A nanobody against 8-oxo-dGTP diphosphatase

The target is 8-oxo-dGTP diphosphatase from a Planctomycetales bacterium, a type of enzyme that breaks down an oxidized nucleotide before it can enter DNA. The site combines a glutamate-rich helical stretch with nearby strand and loop residues, including a nonpolar patch of leucine, proline and phenylalanine. The binder is a 114-residue nanobody. All structures and binding outcomes here come from computation, not measurement.

Target sequence: MSEPTRIGIAVVEHHGRFLVGRRGTDASLAGKAEFPGGKALPTESPAEAARRECEEETGLPVRIAAAYPTHVEAYEHDTVELHFFACELTQPSDDPCPEPLPPFRWVTRAELAELDFPSGNRHLLRFLTAATQIRQATDSPS

Starting nanobody: DVQLQESGGGLVQAGGSLRLSCAASGSLFDFYSVGWWRQAPGKEREFVARIFKSGNTYLADSVKGRFTISIDSAENTLALQMNRLKPEDTAVYYCFAFKGQIYWGQGTQVTVSS

Structure prediction before any mutation:
Amino acid sequence: MSEPTRIGIAVVEHHGRFLVGRRGTDASLAGKAEFPGGKALPTESPAEAARRECEEETGLPVRIAAAYPTHVEAYEHDTVELHFFACELTQPSDDPCPEPLPPFRWVTRAELAELDFPSGNRHLLRFLTAATQIRQATDSPS
Amino acid sequence: DVQLQESGGGLVQAGGSLRLSCAASGSLFDFYSVGWWRQAPGKEREFVARIFKSGNTYLADSVKGRFTISIDSAENTLALQMNRLKPEDTAVYYCFAFKGQIYWGQGTQVTVSS
Repeated sequence: MSEPTRIGIAVVEHHGRFLVGRRGTDASLAGKAEFPGGKALPTESPAEAARRECEEETGLPVRIAAAYPTHVEAYEHDTVELHFFACELTQPSDDPCPEPLPPFRWVTRAELAELDFPSGNRHLLRFLTAATQIRQATDSPS
Repeated sequence: DVQLQESGGGLVQAGGSLRLSCAASGSLFDFYSVGWWRQAPGKEREFVARIFKSGNTYLADSVKGRFTISIDSAENTLALQMNRLKPEDTAVYYCFAFKGQIYWGQGTQVTVSS
């Protein structure tokens, strides 16, 4: 019986845009959209992993602002715990969207709704994009 | 003091192949990631490929299926294998390394003729 794999994921929102990348060519689900993140080291919490992986992958330092509900994905021979965290940039900037390292980029909430994420993200994405879907169906001009 | 040195650039006919290498003054595994950018005349510097020490790779859409990025851990070198080259691939290719900040190499010219 193996220990579950704990993944820390940074959901970084800045000026109404989200920091999103694309899964690598050698990873499972290659080409799908992803938030910054990765496996927690044995000595760190999933929140610490989310913070560390975000900086390493994107070049943008963040702090944890809140936790979203954890999602557990069960596979035949493994269990994966997806720990999502709302994150904020720690560096002061007049730049509304400081440039991350590729393949990460800033996307609008509307674009977020169109991206193809792995299924384990579906509940989070429904929450994050609900206002966009309601706005588009009933929207008044801003 | 990080120093990066590219090699392997040159002139090649369209459809041909080149292999670029980048040597670092220290271990490539001391960085979060290493990779390649390129700059064509009159254009902004463009991302090409990035590899993490875990082996995860990212490639720009314009080079997917044609280019491969790798690290030779025994030789401590970063490589970019470029196949089916097109004239649009003509650029100065820069090695980069990232740890808190970006370090750039001097660049090596790749020219693809028709």

Residues are numbered sequentially along each chain, not by an antibody scheme. In the starting model, the binder's CDR2 reaches the target's helical Glu56 and Glu57 and the region around Arg23 and Glu34. Framework residues Trp37 and Phe47 rest on target Pro102, while CDR3 covers target Leu101. Each trial makes one replacement in the current lead, the best design so far.

The first trial puts tryptophan in place of Tyr58, a CDR2 residue that lies against target Arg23, Gly24 and Pro103 and hydrogen-bonds to Glu34. Modeling suggests that the binder loses affinity. The tryptophan settles against target Glu57, Pro103 and Phe104, giving up the Arg23, Gly24 and Glu34 contacts. In this setting the new packing apparently does not repay the loss, and tyrosine stays.

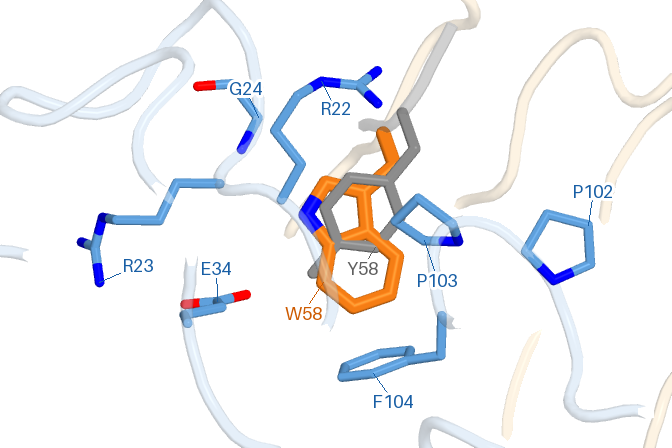
Tryptophan in place of binder Tyr58 near target Glu34, Pro103 and Phe104, with the old side chain gray, the new one orange and target residues blue. Here and below, any dashes link polar atoms that lie close in one sampled model; the discussion ignores those that don't recur across predictions.

Next comes tyrosine in place of Leu59, a CDR2 residue that grazes target Arg22 and Thr25. The predicted result is worse than the current lead. The new ring finds no lasting partner, and neighboring Tyr58 trades its packing on target Gly24 for Arg22 and Glu34. The larger side chain may disturb its neighbor while adding nothing itself.

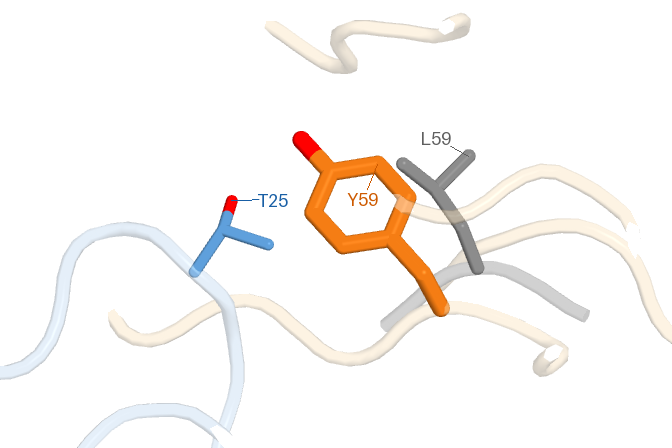
Tyrosine in place of binder Leu59, with target Thr25.

The third trial places serine at CDR2 position 52, where Phe52 leans on target Glu57. One would expect this variant to bind more tightly than the current lead. Serine hydrogen-bonds to Glu57, and the surroundings adjust: binder Tyr32 reaches target Glu55, Lys53 meets Glu56, and Ser54 bonds to Glu53. Meanwhile binder Arg50 loses its bond to the Glu56 backbone, and Tyr58 leaves Arg23 and Gly24. A small polar group probably lets the loop sit closer to the acidic helix than a bulky ring does. Ser52 is carried forward.

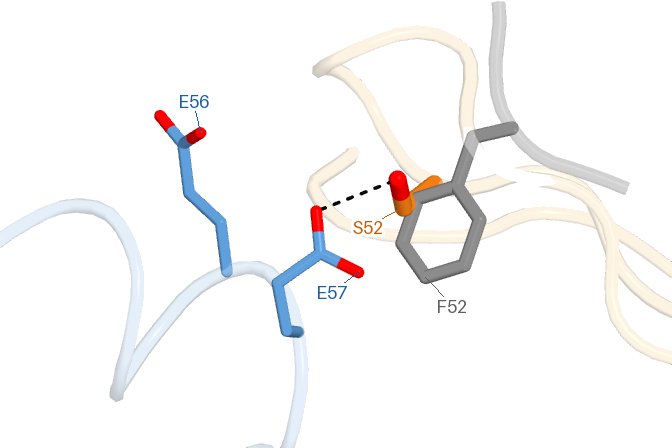
Serine in place of binder Phe52, with target Glu56 and Glu57.

Also in CDR2, aspartate is tried in place of Asn56, which hydrogen-bonds to target Glu57. The model indicates a large loss of affinity. Aspartate has nearly the same shape, but it puts a negative charge beside Glu57 where an amide could donate a hydrogen bond. Binder Ser54 also loses its bond to Glu53. Repulsion is the likely cause, and asparagine remains.

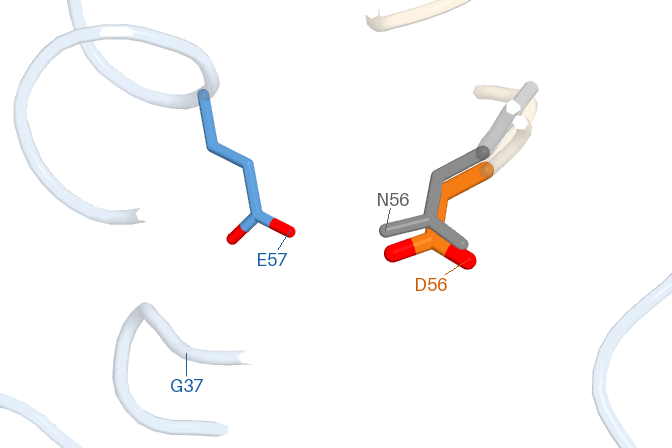
Aspartate in place of binder Asn56, with target Gly37 and Glu57.

Threonine then takes the place of Ser54, a CDR2 residue that hydrogen-bonds to target Glu53, Glu56 and Glu57. Against the current lead, the prediction is worse. Threonine holds only the bond to Glu57. It still has a hydroxyl, but its extra methyl group may keep that hydroxyl from fitting among the glutamates.

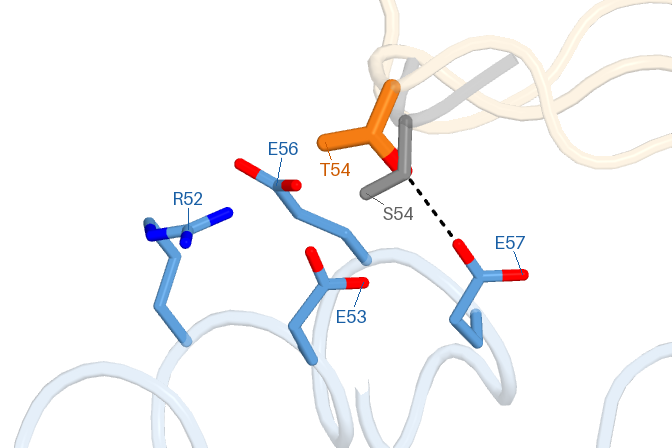
Threonine in place of binder Ser54, with target Arg52, Glu53, Glu56 and Glu57.

The sixth trial has glycine in place of Ser52, the binder residue now bonded to target Glu57. This variant is expected to bind much more weakly. Glycine makes no persistent contact, so the earlier gain here seems to involve more than removing bulk. Glycine both lacks the hydroxyl and makes the backbone more flexible, and either could matter. Serine is retained.

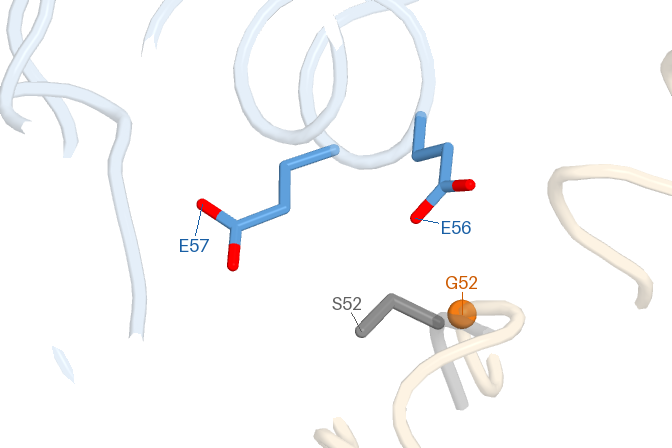
Glycine in place of binder Ser52, with target Glu56 and Glu57.

Tryptophan in place of Tyr58 is now tried alongside Ser52. In this lead, the tyrosine hydrogen-bonds to target Glu57 and lies against Pro103 and Phe104. Modeling suggests a gain in affinity. Tryptophan keeps the Pro103 and Phe104 contacts, presses on Glu57 and hydrogen-bonds to Glu34. Binder Phe47 also reaches Pro103, although Ser52 loses its bond to Glu57.

Only position 52 distinguishes this from the first trial. With serine there, tyrosine has already left target Arg23 and Gly24, so tryptophan plausibly has less to lose, and it now gains the Glu34 bond. Trp58 joins the current lead.

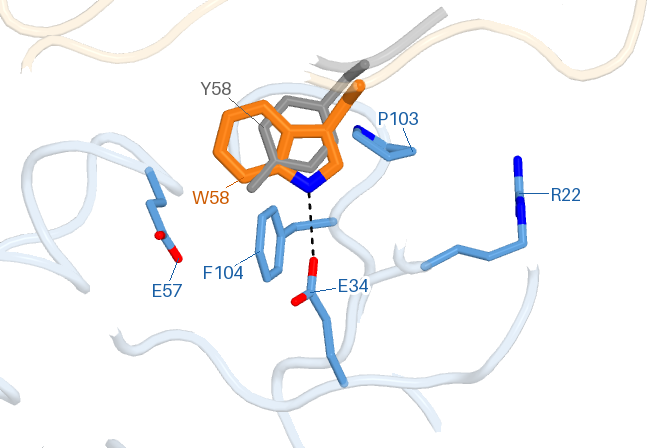
Tryptophan in place of binder Tyr58, with target Glu34, Glu57, Pro103 and Phe104.

In CDR1, tyrosine goes in place of Ser33, which makes only glancing contact with target Glu56 and Leu101. The computed outcome is far worse than the current lead. The model cannot settle on a reliable binding arrangement, so there are no new contacts to interpret. There may simply be no room for a ring, and serine stays.

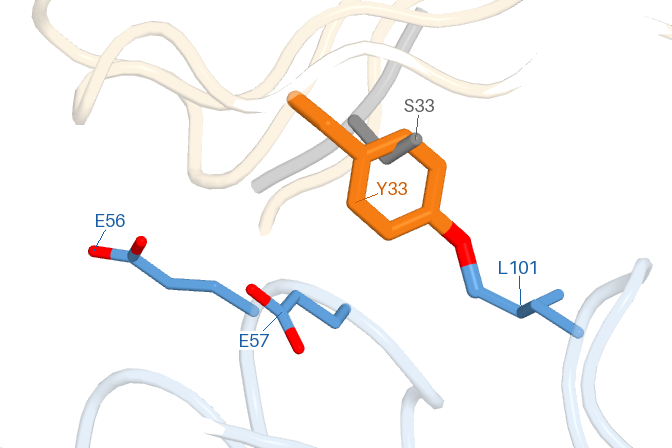
Tyrosine in place of binder Ser33, with target Glu56, Glu57 and Leu101.

The ninth trial puts lysine in place of the binder's Ile102, a CDR3 residue that by now has no consistent contact with the target. One would expect tighter binding from this variant. Lysine only brushes target Glu99 and Leu101, which explains little. A positive charge near Glu99 could help through longer-range attraction, but no salt bridge appears. Lys102 is carried forward.

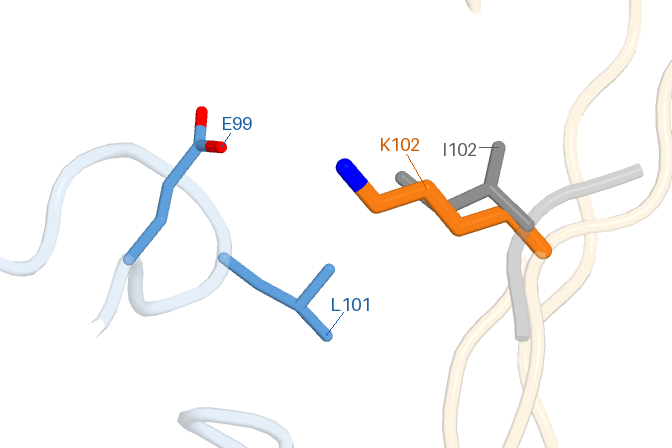
Lysine in place of binder Ile102, with target Glu99 and Leu101.

Threonine in place of Ser54 is tested again in the updated lead, where the serine hydrogen-bonds to target Glu53. The model suggests that affinity falls. Threonine skims target Arg52, Glu53 and Glu56 without forming that bond. In both backgrounds, then, the branched side chain seems unable to position its hydroxyl as serine does.

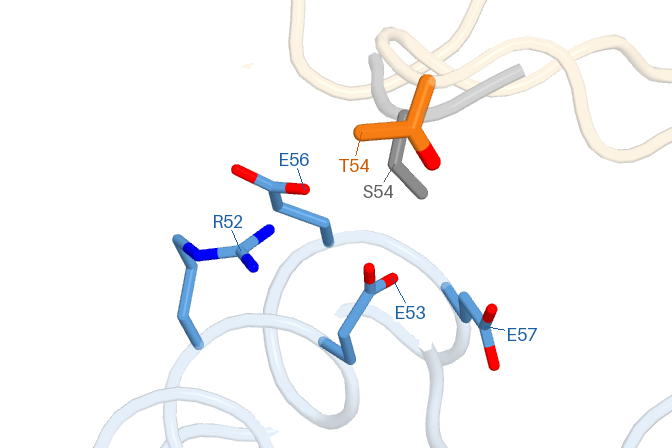
Threonine in place of binder Ser54, shown with target Arg52, Glu53, Glu56 and Glu57.

Glutamate is next put in place of Arg50. This CDR2 arginine hydrogen-bonds to the backbone of target Glu57 and Pro102 and lies along Leu101. The prediction is far worse than for the current lead, and no dependable bound arrangement emerges. Arginine can donate hydrogen bonds to backbone carbonyls, whereas glutamate cannot and also brings negative charge to an acidic site. Both differences probably count.

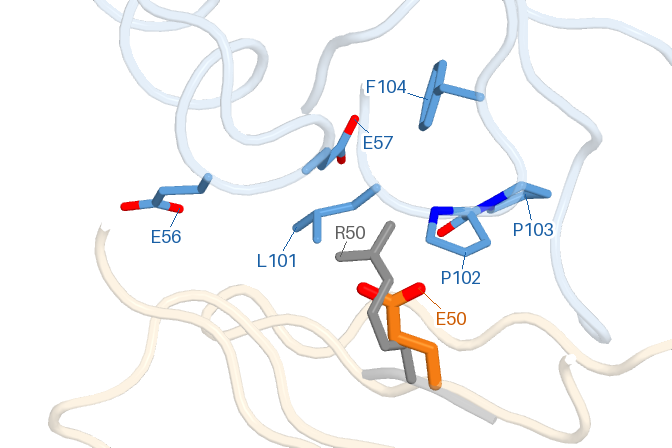
Glutamate in place of binder Arg50, with target Glu57, Leu101 and Pro102.

The twelfth trial puts tyrosine back in place of Trp58, which bonds to target Glu34 and rests against Glu57, Pro103 and Phe104. Weaker binding is expected. Tyrosine covers the same residues but hydrogen-bonds to Glu57 instead of Glu34. Binder Ser52 regains its Glu57 bond, while Phe47 loses Pro103. With Ser52 present, the Glu34 bond and broader packing appear to be worth more, so tryptophan stays.

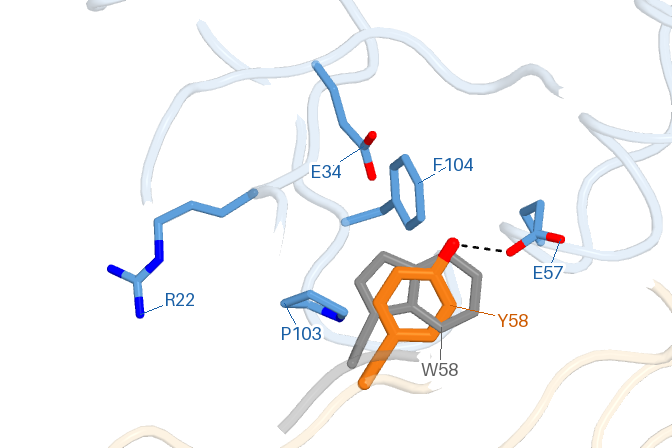
Tyrosine in place of binder Trp58, with target Glu34, Glu57, Pro103 and Phe104.

Phenylalanine then replaces Tyr32, a CDR1 residue that sits against target Glu55 and Glu56. Modeling suggests that the binder retains about the same affinity. The ring keeps those contacts, and binder Leu59 picks up one with target Thr25. The tyrosine hydroxyl seems to contribute little. With no clear gain, the current lead keeps Tyr32.

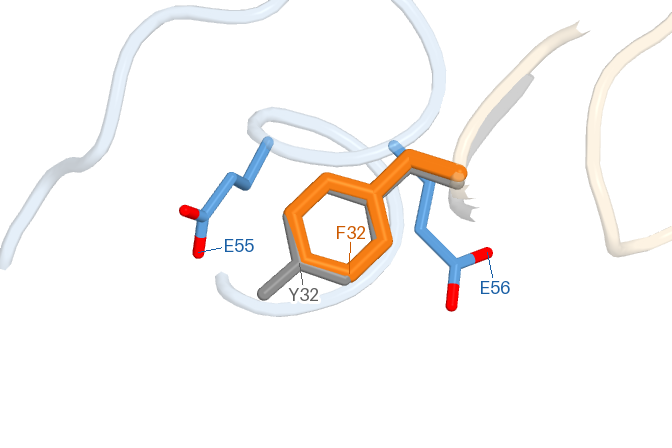
Phenylalanine in place of binder Tyr32, with target Glu55 and Glu56.

Serine is tried in place of Arg50, the binder residue linking the backbone of target Glu57 and Pro102 while touching Leu101. The computed result is much worse than the current lead. Serine scarcely reaches Pro102, and binder Phe47 loses Pro103. Since a neutral replacement also costs so much, repulsion alone is unlikely to explain the glutamate result. Arginine's reach, hydrogen bonding and positive charge probably matter in their own right.

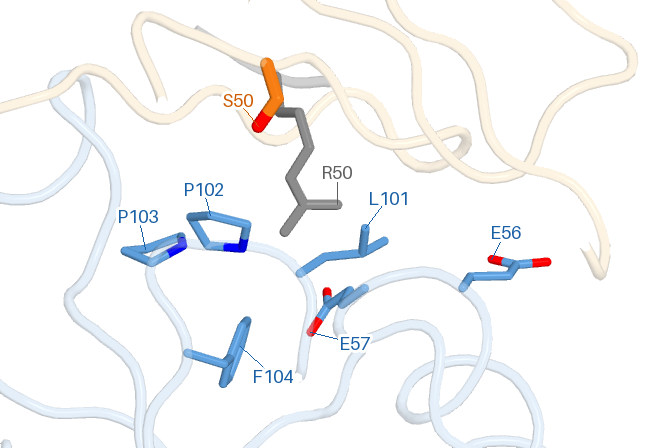
Serine in place of binder Arg50, with target Glu57, Leu101 and Pro102.

Leucine goes in place of Ser54, the binder's hydrogen-bond partner for target Glu53. One would expect this variant to bind far more weakly. Leucine makes only faint contact with target Arg52 and Glu53, and binder Lys53 comes away from Glu56. A larger, nonpolar side chain offers no hydrogen bond to this charged surface and may push the loop outward.

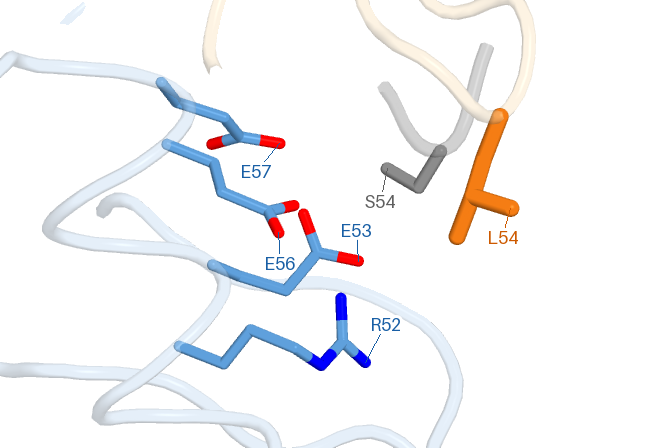
Leucine in place of binder Ser54, with target Arg52, Glu53, Glu56 and Glu57.

Phenylalanine is also tested in place of Ser54, with its bond to target Glu53. The model indicates a steep drop in affinity. The ring just grazes target Arg52, Glu53 and Glu56. Binder Thr57 gains a backbone hydrogen bond with target Gly24, but Tyr32 loses Glu55 and Lys53 loses Glu56. Together with threonine and leucine, this suggests that the position needs both small size and a well-placed hydroxyl.

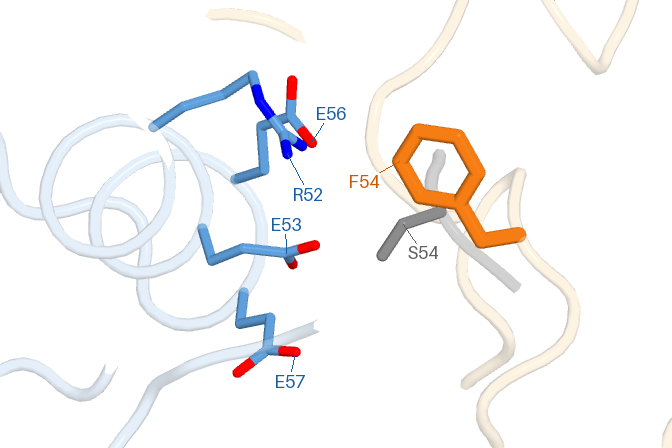
Phenylalanine in place of binder Ser54, with target Arg52, Glu53, Glu56 and Glu57.

The best design overall carries serine in place of Phe52, tryptophan in place of Tyr58 and lysine in place of Ile102. It is predicted to bind far better than the starting nanobody, with a confidently modeled interface.

Final nanobody: DVQLQESGGGLVQAGGSLRLSCAASGSLFDFYSVGWWRQAPGKEREFVARISKSGNTWLADSVKGRFTISIDSAENTLALQMNRLKPEDTAVYYCFAFKGQKYWGQGTQVTVSS

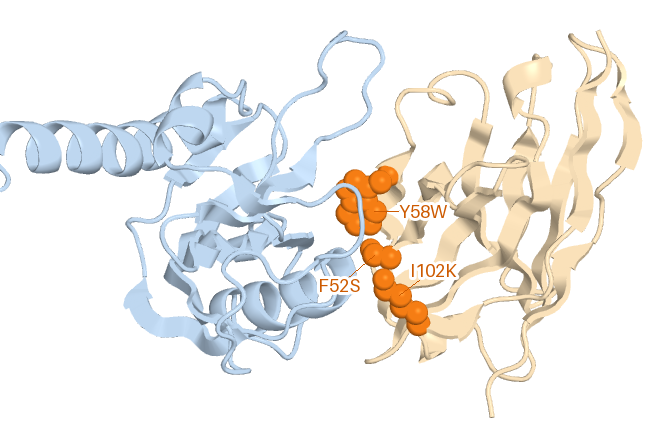
The whole final complex, with the target pale blue, the binder pale orange and the side chains that differ from the start as orange spheres.

For this target, the predictions favor a CDR2 that meets the acidic helix with compact hydrogen-bond donors: serine at binder positions 52 and 54 and asparagine at 56. They favor arginine at 50 to span the backbone of target Glu57 and Pro102. At 58 they favor tryptophan, reaching target Glu34, Pro103 and Phe104, provided serine accompanies it at 52. Either aromatic ring tested serves at binder position 32, and lysine is preferred to isoleucine at 102 for less certain reasons.

Binder Trp37, Phe47, Phe96 and Phe98 cover the target's nonpolar loop around Leu101 and Pro102, and Asp61 forms a salt bridge with target Arg22, though no trial tests these positions. The predictions argue against acidic residues at binder positions 50 and 56, serine at 50, glycine or phenylalanine at 52, added bulk at 54, and tyrosine at 33 or 59.